# Reshaping a nanobody against TsaE

An aspartate on a helix of the target lay amid the nanobody's CDR2 loop, hydrogen-bonded to three of its residues and close to two acidic ones. The target was the tRNA threonylcarbamoyladenosine biosynthesis protein TsaE from Bacillota, and the binder was a VHH of 112 residues. All structures and outcomes here came from comparing computed models, and none was measured.

Target sequence: MNKLVIKNEQETKEFGLKLADRLRPGSLVALIGDLGTGKTALTKYIAQGLGIQEAITSPTFTIVQEYHQGRLPLYHFDVYRVSDPDELFEIGYEEYFFGQGVSVVEWADLILELLPEEAIVIRIAYGSQEGERIYDIEGLEAAE

Starting nanobody: EVQLVESGGGLVQAGGSLRLSCVASGIDFDLYYMAWYRQPPGNERDWVATITDENIYYADSVKGRFTVSRDNAKNTLYLQMNSLEPEDTATYYCWDIYRDIWGQGTLVTVSS

The predicted pose of the binder on its target:
Amino acid sequence: MNKLVIKNEQETKEFGLKLADRLRPGSLVALIGDLGTGKTALTKYIAQGLGIQEAITSPTFTIVQEYHQGRLPLYHFDVYRVSDPDELFEIGYEEYFFGQGVSVVEWADLILELLPEEAIVIRIAYGSQEGERIYDIEGLEAAE
Amino acid sequence: EVQLVESGGGLVQAGGSLRLSCVASGIDFDLYYMAWYRQPPGNERDWVATITDENIYYADSVKGRFTVSRDNAKNTLYLQMNSLEPEDTATYYCWDIYRDIWGQGTLVTVSS
Repeated sequence: MNKLVIKNEQETKEFGLKLADRLRPGSLVALIGDLGTGKTALTKYIAQGLGIQEAITSPTFTIVQEYHQGRLPLYHFDVYRVSDPDELFEIGYEEYFFGQGVSVVEWADLILELLPEEAIVIRIAYGSQEGERIYDIEGLEAAE
Repeated sequence: EVQLVESGGGLVQAGGSLRLSCVASGIDFDLYYMAWYRQPPGNERDWVATITDENIYYADSVKGRFTVSRDNAKNTLYLQMNSLEPEDTATYYCWDIYRDIWGQGTLVTVSS
């Protein structure tokens, strides 16, 4: 596990852009953190790094939103309101998580048992200073 | 304050080549995260290519025909387009991903 201090939104942007450059078909990024910790902001920068220019909003009610404008499809999930795993089966979550695009899953701690083994898990907490966040990252190998 | 200006578009016959330029003006700045998009007439913008500090990616439809390069000393991003096809007809835009700034576009028309 690696902890990374993110000091401000500029560093969030830089992290998201660099992370996107490491994503491959089938990659999944699981975002875990309380409301307001910046899961959707990080998702925006990952999407920008993939070349997606559309505004990114969390699909809290629709569960998933697809974006196809960049170098890989982006499947943005928000599972906060999912109380029954059958809701995910009905939308065909397996075709996203195990498919050829990139999935970014907000509130992923609610469905940890459904995630691929190779998922990149980022736990986001508030840091000690204003604007600061701590990223606790699993599943991100030192890749070339 | 940073502005992107594309140039080099025009009319070309199928099989021909064009080189597009995207010049960044304003602040002296390296072009780390940049992209080319194109918008065919009456359609949405389509991703063409992305260049990062470590990698260059191309859409399948342009691989092997288009090459992205940059000259940071001139604050210029280039798109070399070879073996052009009528389907490449579009307005081409450069995008500074990091700053979320677009150029105004340059029109490329490929005649059959």

Residues are numbered sequentially along each chain, without an antibody numbering scheme. The aspartate was Asp21, and the site also included target Gln10, Lys13, Glu14 and Leu17, a stretch from Gln48 to Gln53, and a loop bearing Gly70 and Arg71. Each candidate was made from, and compared with, the best design so far, called the working design.

## 1. Tyr33Asn, Ile97Ala and Asp100Gly

In the binder's CDR1, Tyr33 rested against target Leu17. In CDR3, Ile97 leaned on target Gln48, which Asp100 only grazed. Together, the three replacements were predicted to disfavor binding and were dropped. No reliable complex emerged, and no single replacement could be blamed.

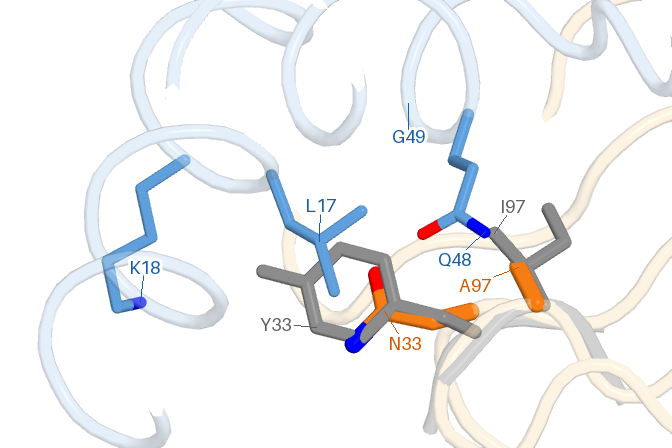
Ile97Ala and Tyr33Asn are overlaid on the earlier pose, with old side chains gray, new ones orange, and target Leu17, Lys18, Gln48 and Gly49 blue. Dashes in these pictures mark polar contacts in a single prediction; the text follows the consensus of the predictions, so the two can differ.

## 2. Asp100Ser

This candidate changed only Asp100, the CDR3 residue that brushed target Gln48. Once serine was in place, the modelled interaction was severely undermined, and the starting design stayed. The binder could not be placed with confidence, a loss that so faint an original contact did not explain.

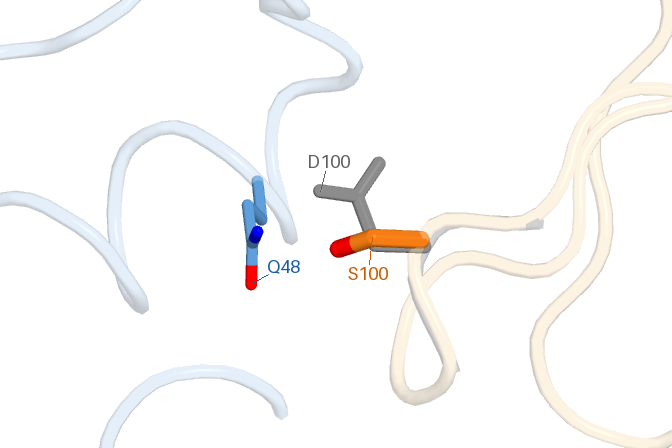
Asp100Ser is overlaid on the earlier pose beside target Gln48.

## 3. Asp100Asn

The same aspartate at the edge of target Gln48 became asparagine. Predicted binding improved, and this candidate became the working design. Asn100 still only grazed Gln48, so the contacts offered no explanation. Since serine had also removed the charge, neutrality may have helped only when the side chain kept an aspartate-like shape.

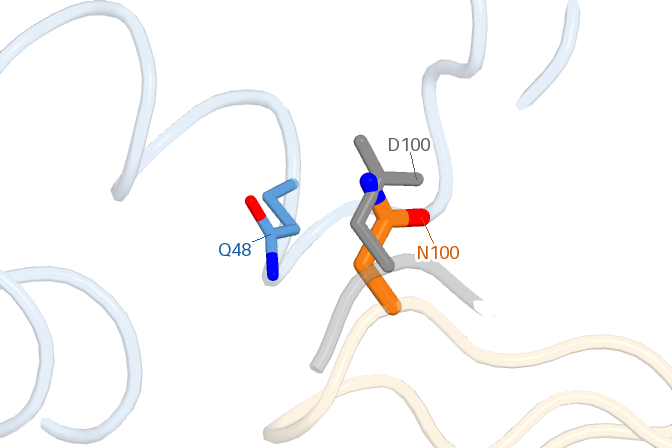
Asp100Asn is shown beside target Gln48.

## 4. Tyr57Phe

Tyr57 in CDR2 hydrogen-bonded to both the side chain and backbone of target Asp21, and lay against that residue and Arg71. The computed effect of phenylalanine was unfavorable, so tyrosine stayed. Phe57 kept only the Arg71 contact, suggesting that the ring needed a hydrogen-bond donor to engage Asp21.

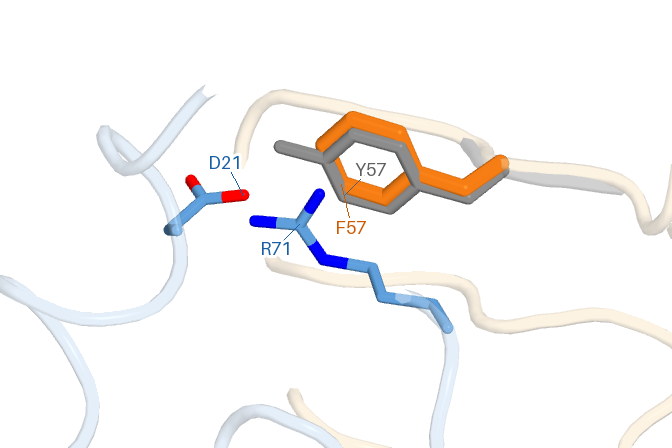
Tyr57Phe is shown with target Asp21 and Arg71.

## 5. Glu54Asn, Trp95His and Tyr98Asp

Glu54 in CDR2 scarcely reached target Asp21, whereas Trp95 in CDR3 covered target Gln48, Gly51 and Gln53. Nearby Tyr98 hydrogen-bonded to target Gln10 and Glu14, bonded through its backbone to Lys13, and lay along Lys13, Glu14 and Leu17.

These replacements strongly disfavored predicted binding and were discarded. No dependable pose remained. Shrinking two aromatic residues and bringing an acid near target Glu14 were plausible causes, though their effects were not separated.

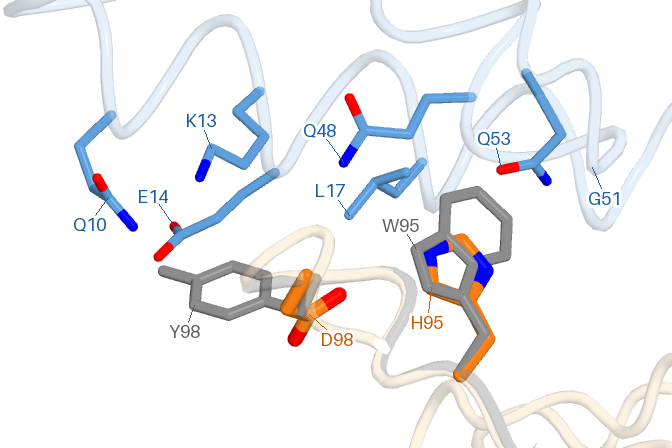
Tyr98Asp and Trp95His are overlaid on the earlier pose among target Gln10, Lys13, Glu14, Leu17, Gln48, Gly51 and Gln53.

## 6. Tyr33Phe

This replacement removed the hydroxyl from the CDR1 tyrosine resting on target Leu17. With it gone, the predicted interaction was greatly weakened, and the working design stood. The model gave no trustworthy pose. Tyr33 had shown no hydrogen bond to the target, so its contacts left this result unexplained.

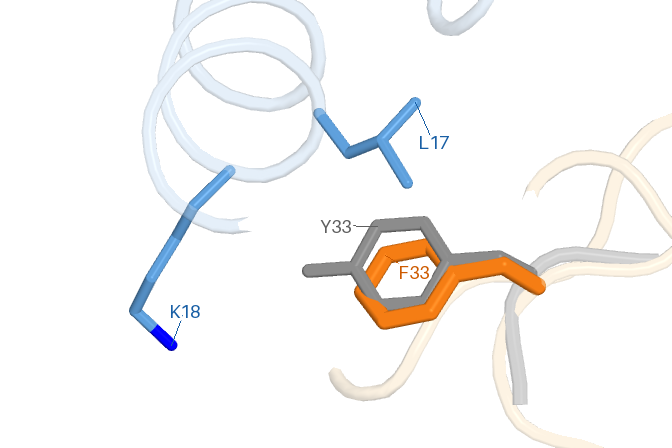
Tyr33Phe is overlaid on the earlier pose near target Leu17 and Lys18.

## 7. Tyr57Trp

Binder Tyr57, with its two hydrogen bonds to target Asp21 and its ring against Arg71, became tryptophan. Modelled binding improved, and Trp57 joined Asn100 in the working design.

The new residue hydrogen-bonded to Asp21 and lay against target Arg24 as well as Arg71. Unlike phenylalanine, tryptophan retained a donor, and its broader ring probably suited the flat, positively charged ends of the arginines.

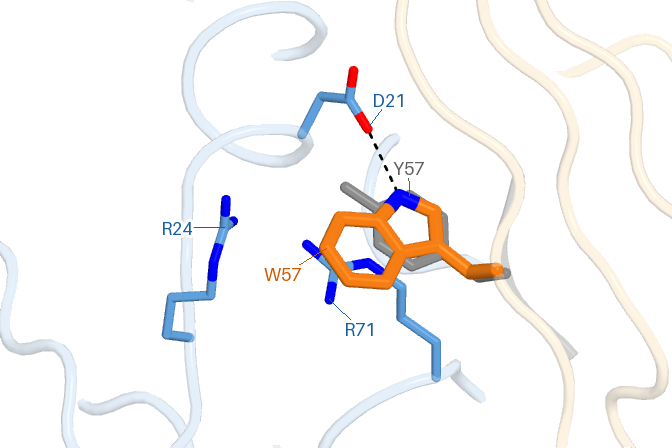
Tyr57Trp is shown with target Asp21, Arg24 and Arg71.

## 8. Glu54Asp, Ile97Phe and Tyr98Lys

Binder Glu54 sat near the like charge of target Asp21. Ile97 touched target Gln48 and made a backbone hydrogen bond to it, while Tyr98 engaged the target helix from Gln10 to Leu17. The combined effect on predicted binding was strongly unfavorable, and none of the replacements was kept. No convincing pose was found. Crowding at position 97 or loss of the tyrosine's contacts could each have contributed.

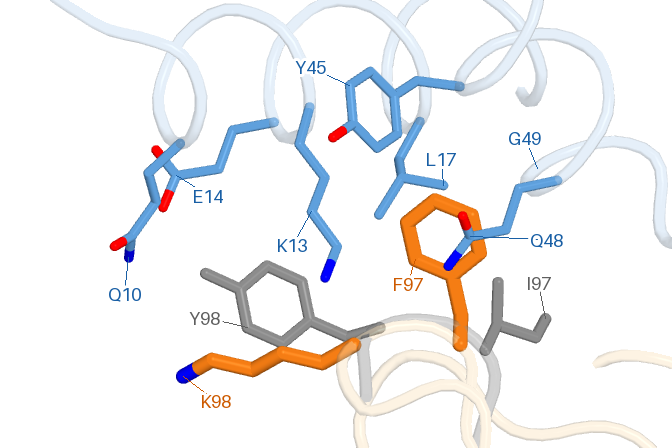
Tyr98Lys and Ile97Phe are overlaid on the earlier pose among target Gln10, Lys13, Glu14, Leu17, Tyr45, Gln48 and Gly49.

## 9. Thr52Glu

Thr52 in CDR2 nestled against target Asp21 and hydrogen-bonded to it. Glutamate here was predicted to disfavor binding heavily, so threonine remained. The candidate had no reliable docked arrangement, probably because a small donor had given way to a longer side chain that repelled the aspartate.

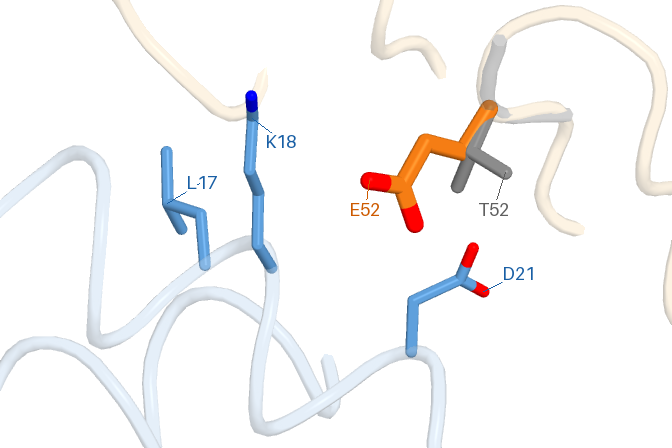
Thr52Glu is overlaid on the earlier pose near target Leu17, Lys18 and Asp21.

## 10. Tyr33Leu, Ile56Leu and Ile97Gly

Binder Tyr33 touched target Leu17, Ile56 in CDR2 had no consistent partner, and Ile97 met target Gln48 through packing and a backbone hydrogen bond. Once all three were replaced, the computed interaction was strengthened, and the set was carried forward.

Leu33 now rested on target Gly49, Leu56 still made no lasting contact, and Gly97 kept the bond to Gln48. Two hydrogen bonds appeared elsewhere, from binder Asn55 to the backbone of target Asp21 and from the backbone of binder Tyr98 to Gln48. Smaller residues may have let the loops settle closer, but the credit belonged to the combination.

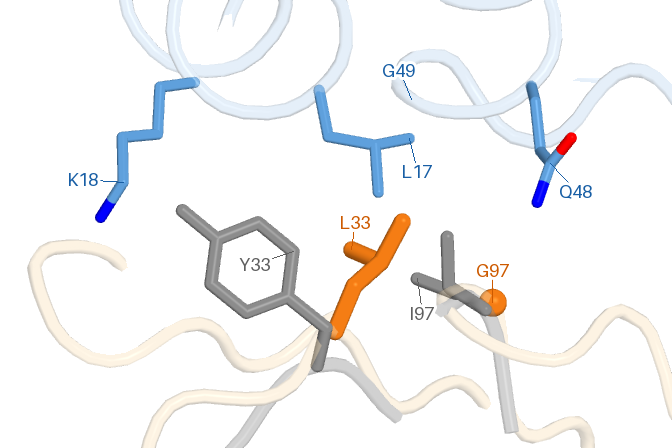
Ile97Gly and Tyr33Leu are shown with target Leu17, Lys18, Gln48 and Gly49.

## 11. Asn55Pro

Asn55 in CDR2 lay against target Asp21, hydrogen-bonding to its side chain and backbone. With proline there, predicted binding suffered badly, and asparagine was retained. The model could not settle on a pose. Proline cannot donate hydrogen bonds, and its ring may also have distorted the loop.

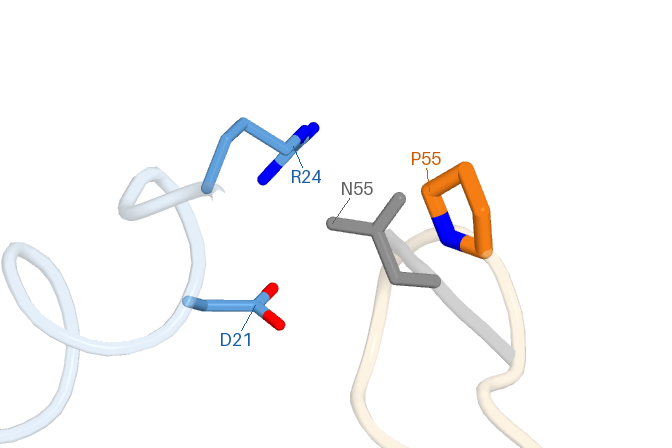
Asn55Pro is overlaid on the earlier pose near target Asp21 and Arg24.

## 12. Gly97Met

Gly97 in CDR3 met target Gln48 solely through a backbone hydrogen bond. The modelled effect of methionine was highly unfavorable, so glycine stayed.

Met97 kept that bond and touched target Gly49, while binder Leu33 and Tyr98 gained packing against target Leu17 and Glu14, respectively. However, the backbone bond from Tyr98 to Gln48 disappeared. The added bulk probably shifted the loop, at a cost that extra packing could not repay.

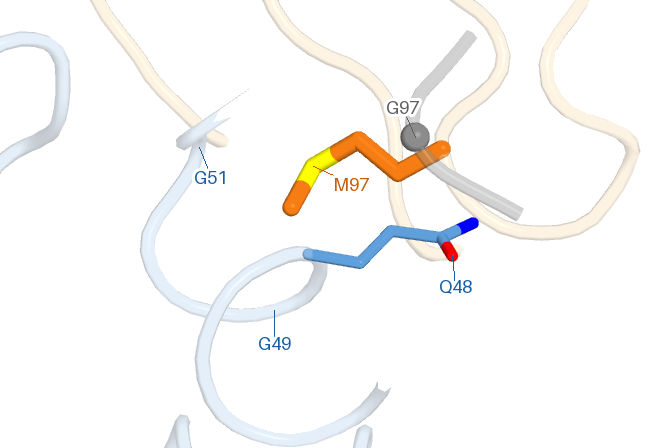
Gly97Met is shown with target Gln48, Gly49 and Gly51.

## 13. Gly97His, Tyr98Phe and Asn100Ser

In CDR3, Gly97 and Tyr98 both made backbone bonds to target Gln48, Tyr98 also held the target helix from Gln10 to Leu17, and Asn100 skimmed target Gln48 and Gln53. These replacements sharply disfavored computed binding and were set aside. No credible pose resulted. Bulk at position 97 and serine at 100 echoed earlier losses, and the missing tyrosine hydroxyl may have added to them.

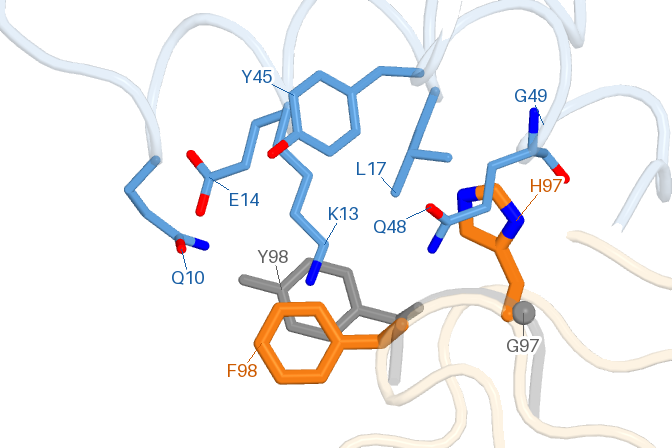
Tyr98Phe and Gly97His are overlaid on the earlier pose among target Gln10, Lys13, Glu14, Leu17, Tyr45, Gln48 and Gly49.

## 14. Tyr98Glu

Here binder Tyr98 was replaced alone. Its side chain hydrogen-bonded to target Gln10 and Glu14 and lay on Lys13 and Leu17. Once it became glutamate, the predicted interaction was undermined, and tyrosine was kept.

Glu98 preserved the backbone bonds to target Lys13 and Gln48 and the Leu17 contact, and binder Tyr32 reached target Lys18. The bonds to Gln10 and Glu14 and the packing on Lys13 were lost, which likely explained the decline, perhaps along with repulsion from Glu14.

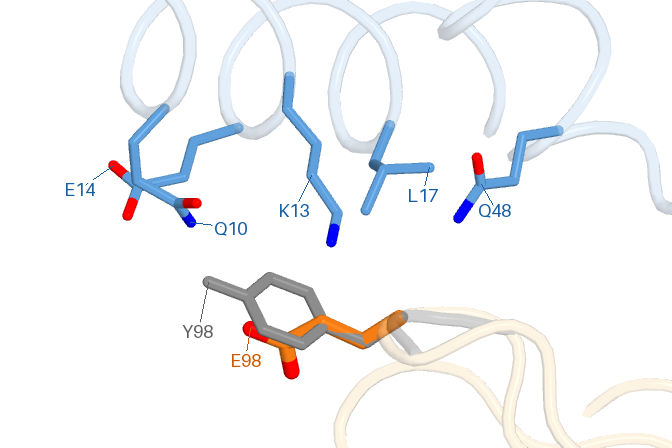
Tyr98Glu is shown with target Gln10, Lys13, Glu14, Leu17 and Gln48.

## 15. Leu33Ile

Leu33 in CDR1, resting on target Gly49, was exchanged for its isomer. Predicted binding was essentially unaffected, and the working design kept leucine. Ile33 also touched Gly49, so either branched shape seemed to fit. New contacts from binder Tyr32 to target Leu17 and Lys18 brought no evident benefit.

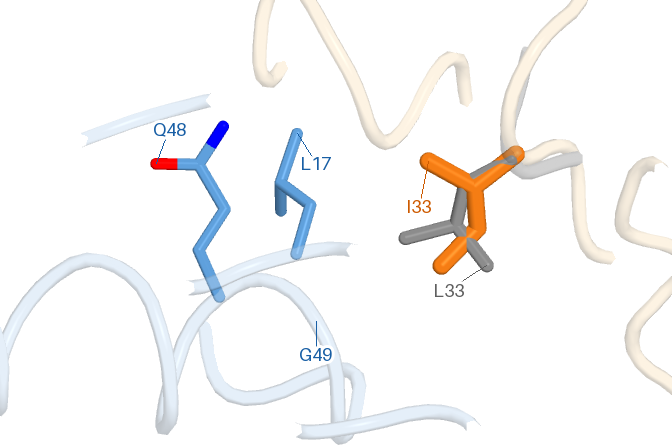
Leu33Ile is shown with target Leu17, Gln48 and Gly49.

## 16. Asn55Leu

Binder Asn55, doubly hydrogen-bonded to target Asp21, gave way to a nonpolar residue of similar size. The computed effect was very unfavorable, and the replacement was rejected. Leu55 only brushed target Asp21 and Arg24, and binder Trp57 lost its own bond to Asp21. Together with the proline result, this suggested that the asparagine's amide supported the wider network around the aspartate.

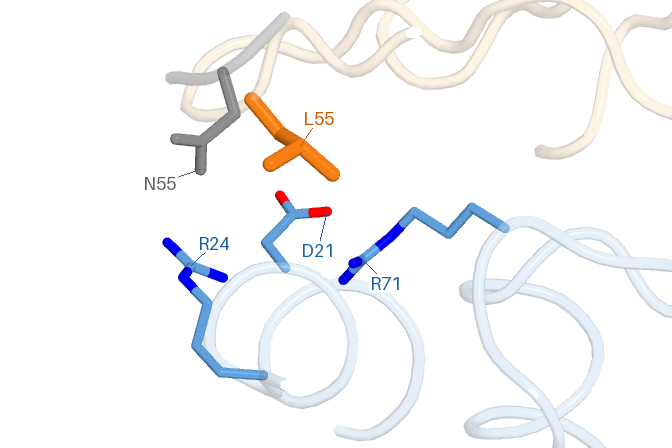
Asn55Leu is shown with target Asp21, Arg24 and Arg71.

## The resulting design

Candidate 10 was the best overall, carrying Tyr33Leu, Ile56Leu, Tyr57Trp, Ile97Gly and Asp100Asn. Its interface was modelled with confidence, and its predicted binding was far better than that of the starting nanobody.

Final sequence: EVQLVESGGGLVQAGGSLRLSCVASGIDFDLYLMAWYRQPPGNERDWVATITDENLWYADSVKGRFTVSRDNAKNTLYLQMNSLEPEDTATYYCWDGYRNIWGQGTLVTVSS

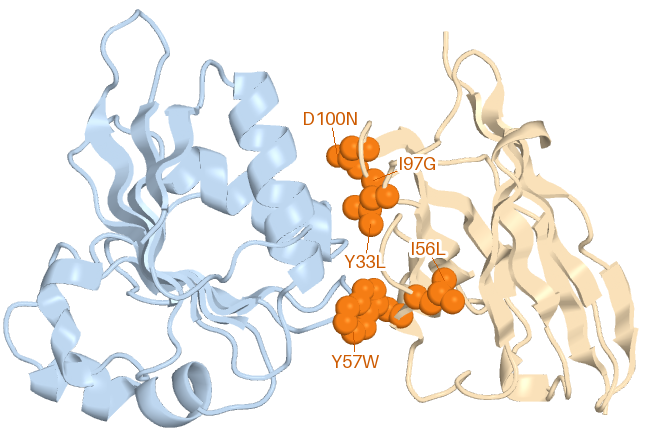
The whole final complex is shown with the target pale blue, the binder pale orange, and side chains that differ from the start as orange spheres.

## What this target wants from a binder

The predictions favored hydrogen-bond donors around target Asp21: threonine at binder position 52, asparagine at 55, and tryptophan at 57, whose ring also met target Arg24 and Arg71. In CDR3 they favored Tyr98, reaching target Gln10 and Glu14, next to Gly97, with both backbones bonded to target Gln48. Leucine or isoleucine suited position 33 alongside that glycine, and asparagine was preferred at 100.

Aromatic binder residues completed the interface, although none was varied alone. Trp95 covered target Gln48, Gly51 and Gln53, framework Tyr37 and Trp102 met the same stretch, and framework Trp47 lay on target Gly70 and Arg71.

The predictions argued against acids at binder positions 52 and 98, loss of the donors at 55 and 57, bulk at 97, phenylalanine at 33 and serine at 100. On the whole, they favored preserving hydrogen bonds over adding packing.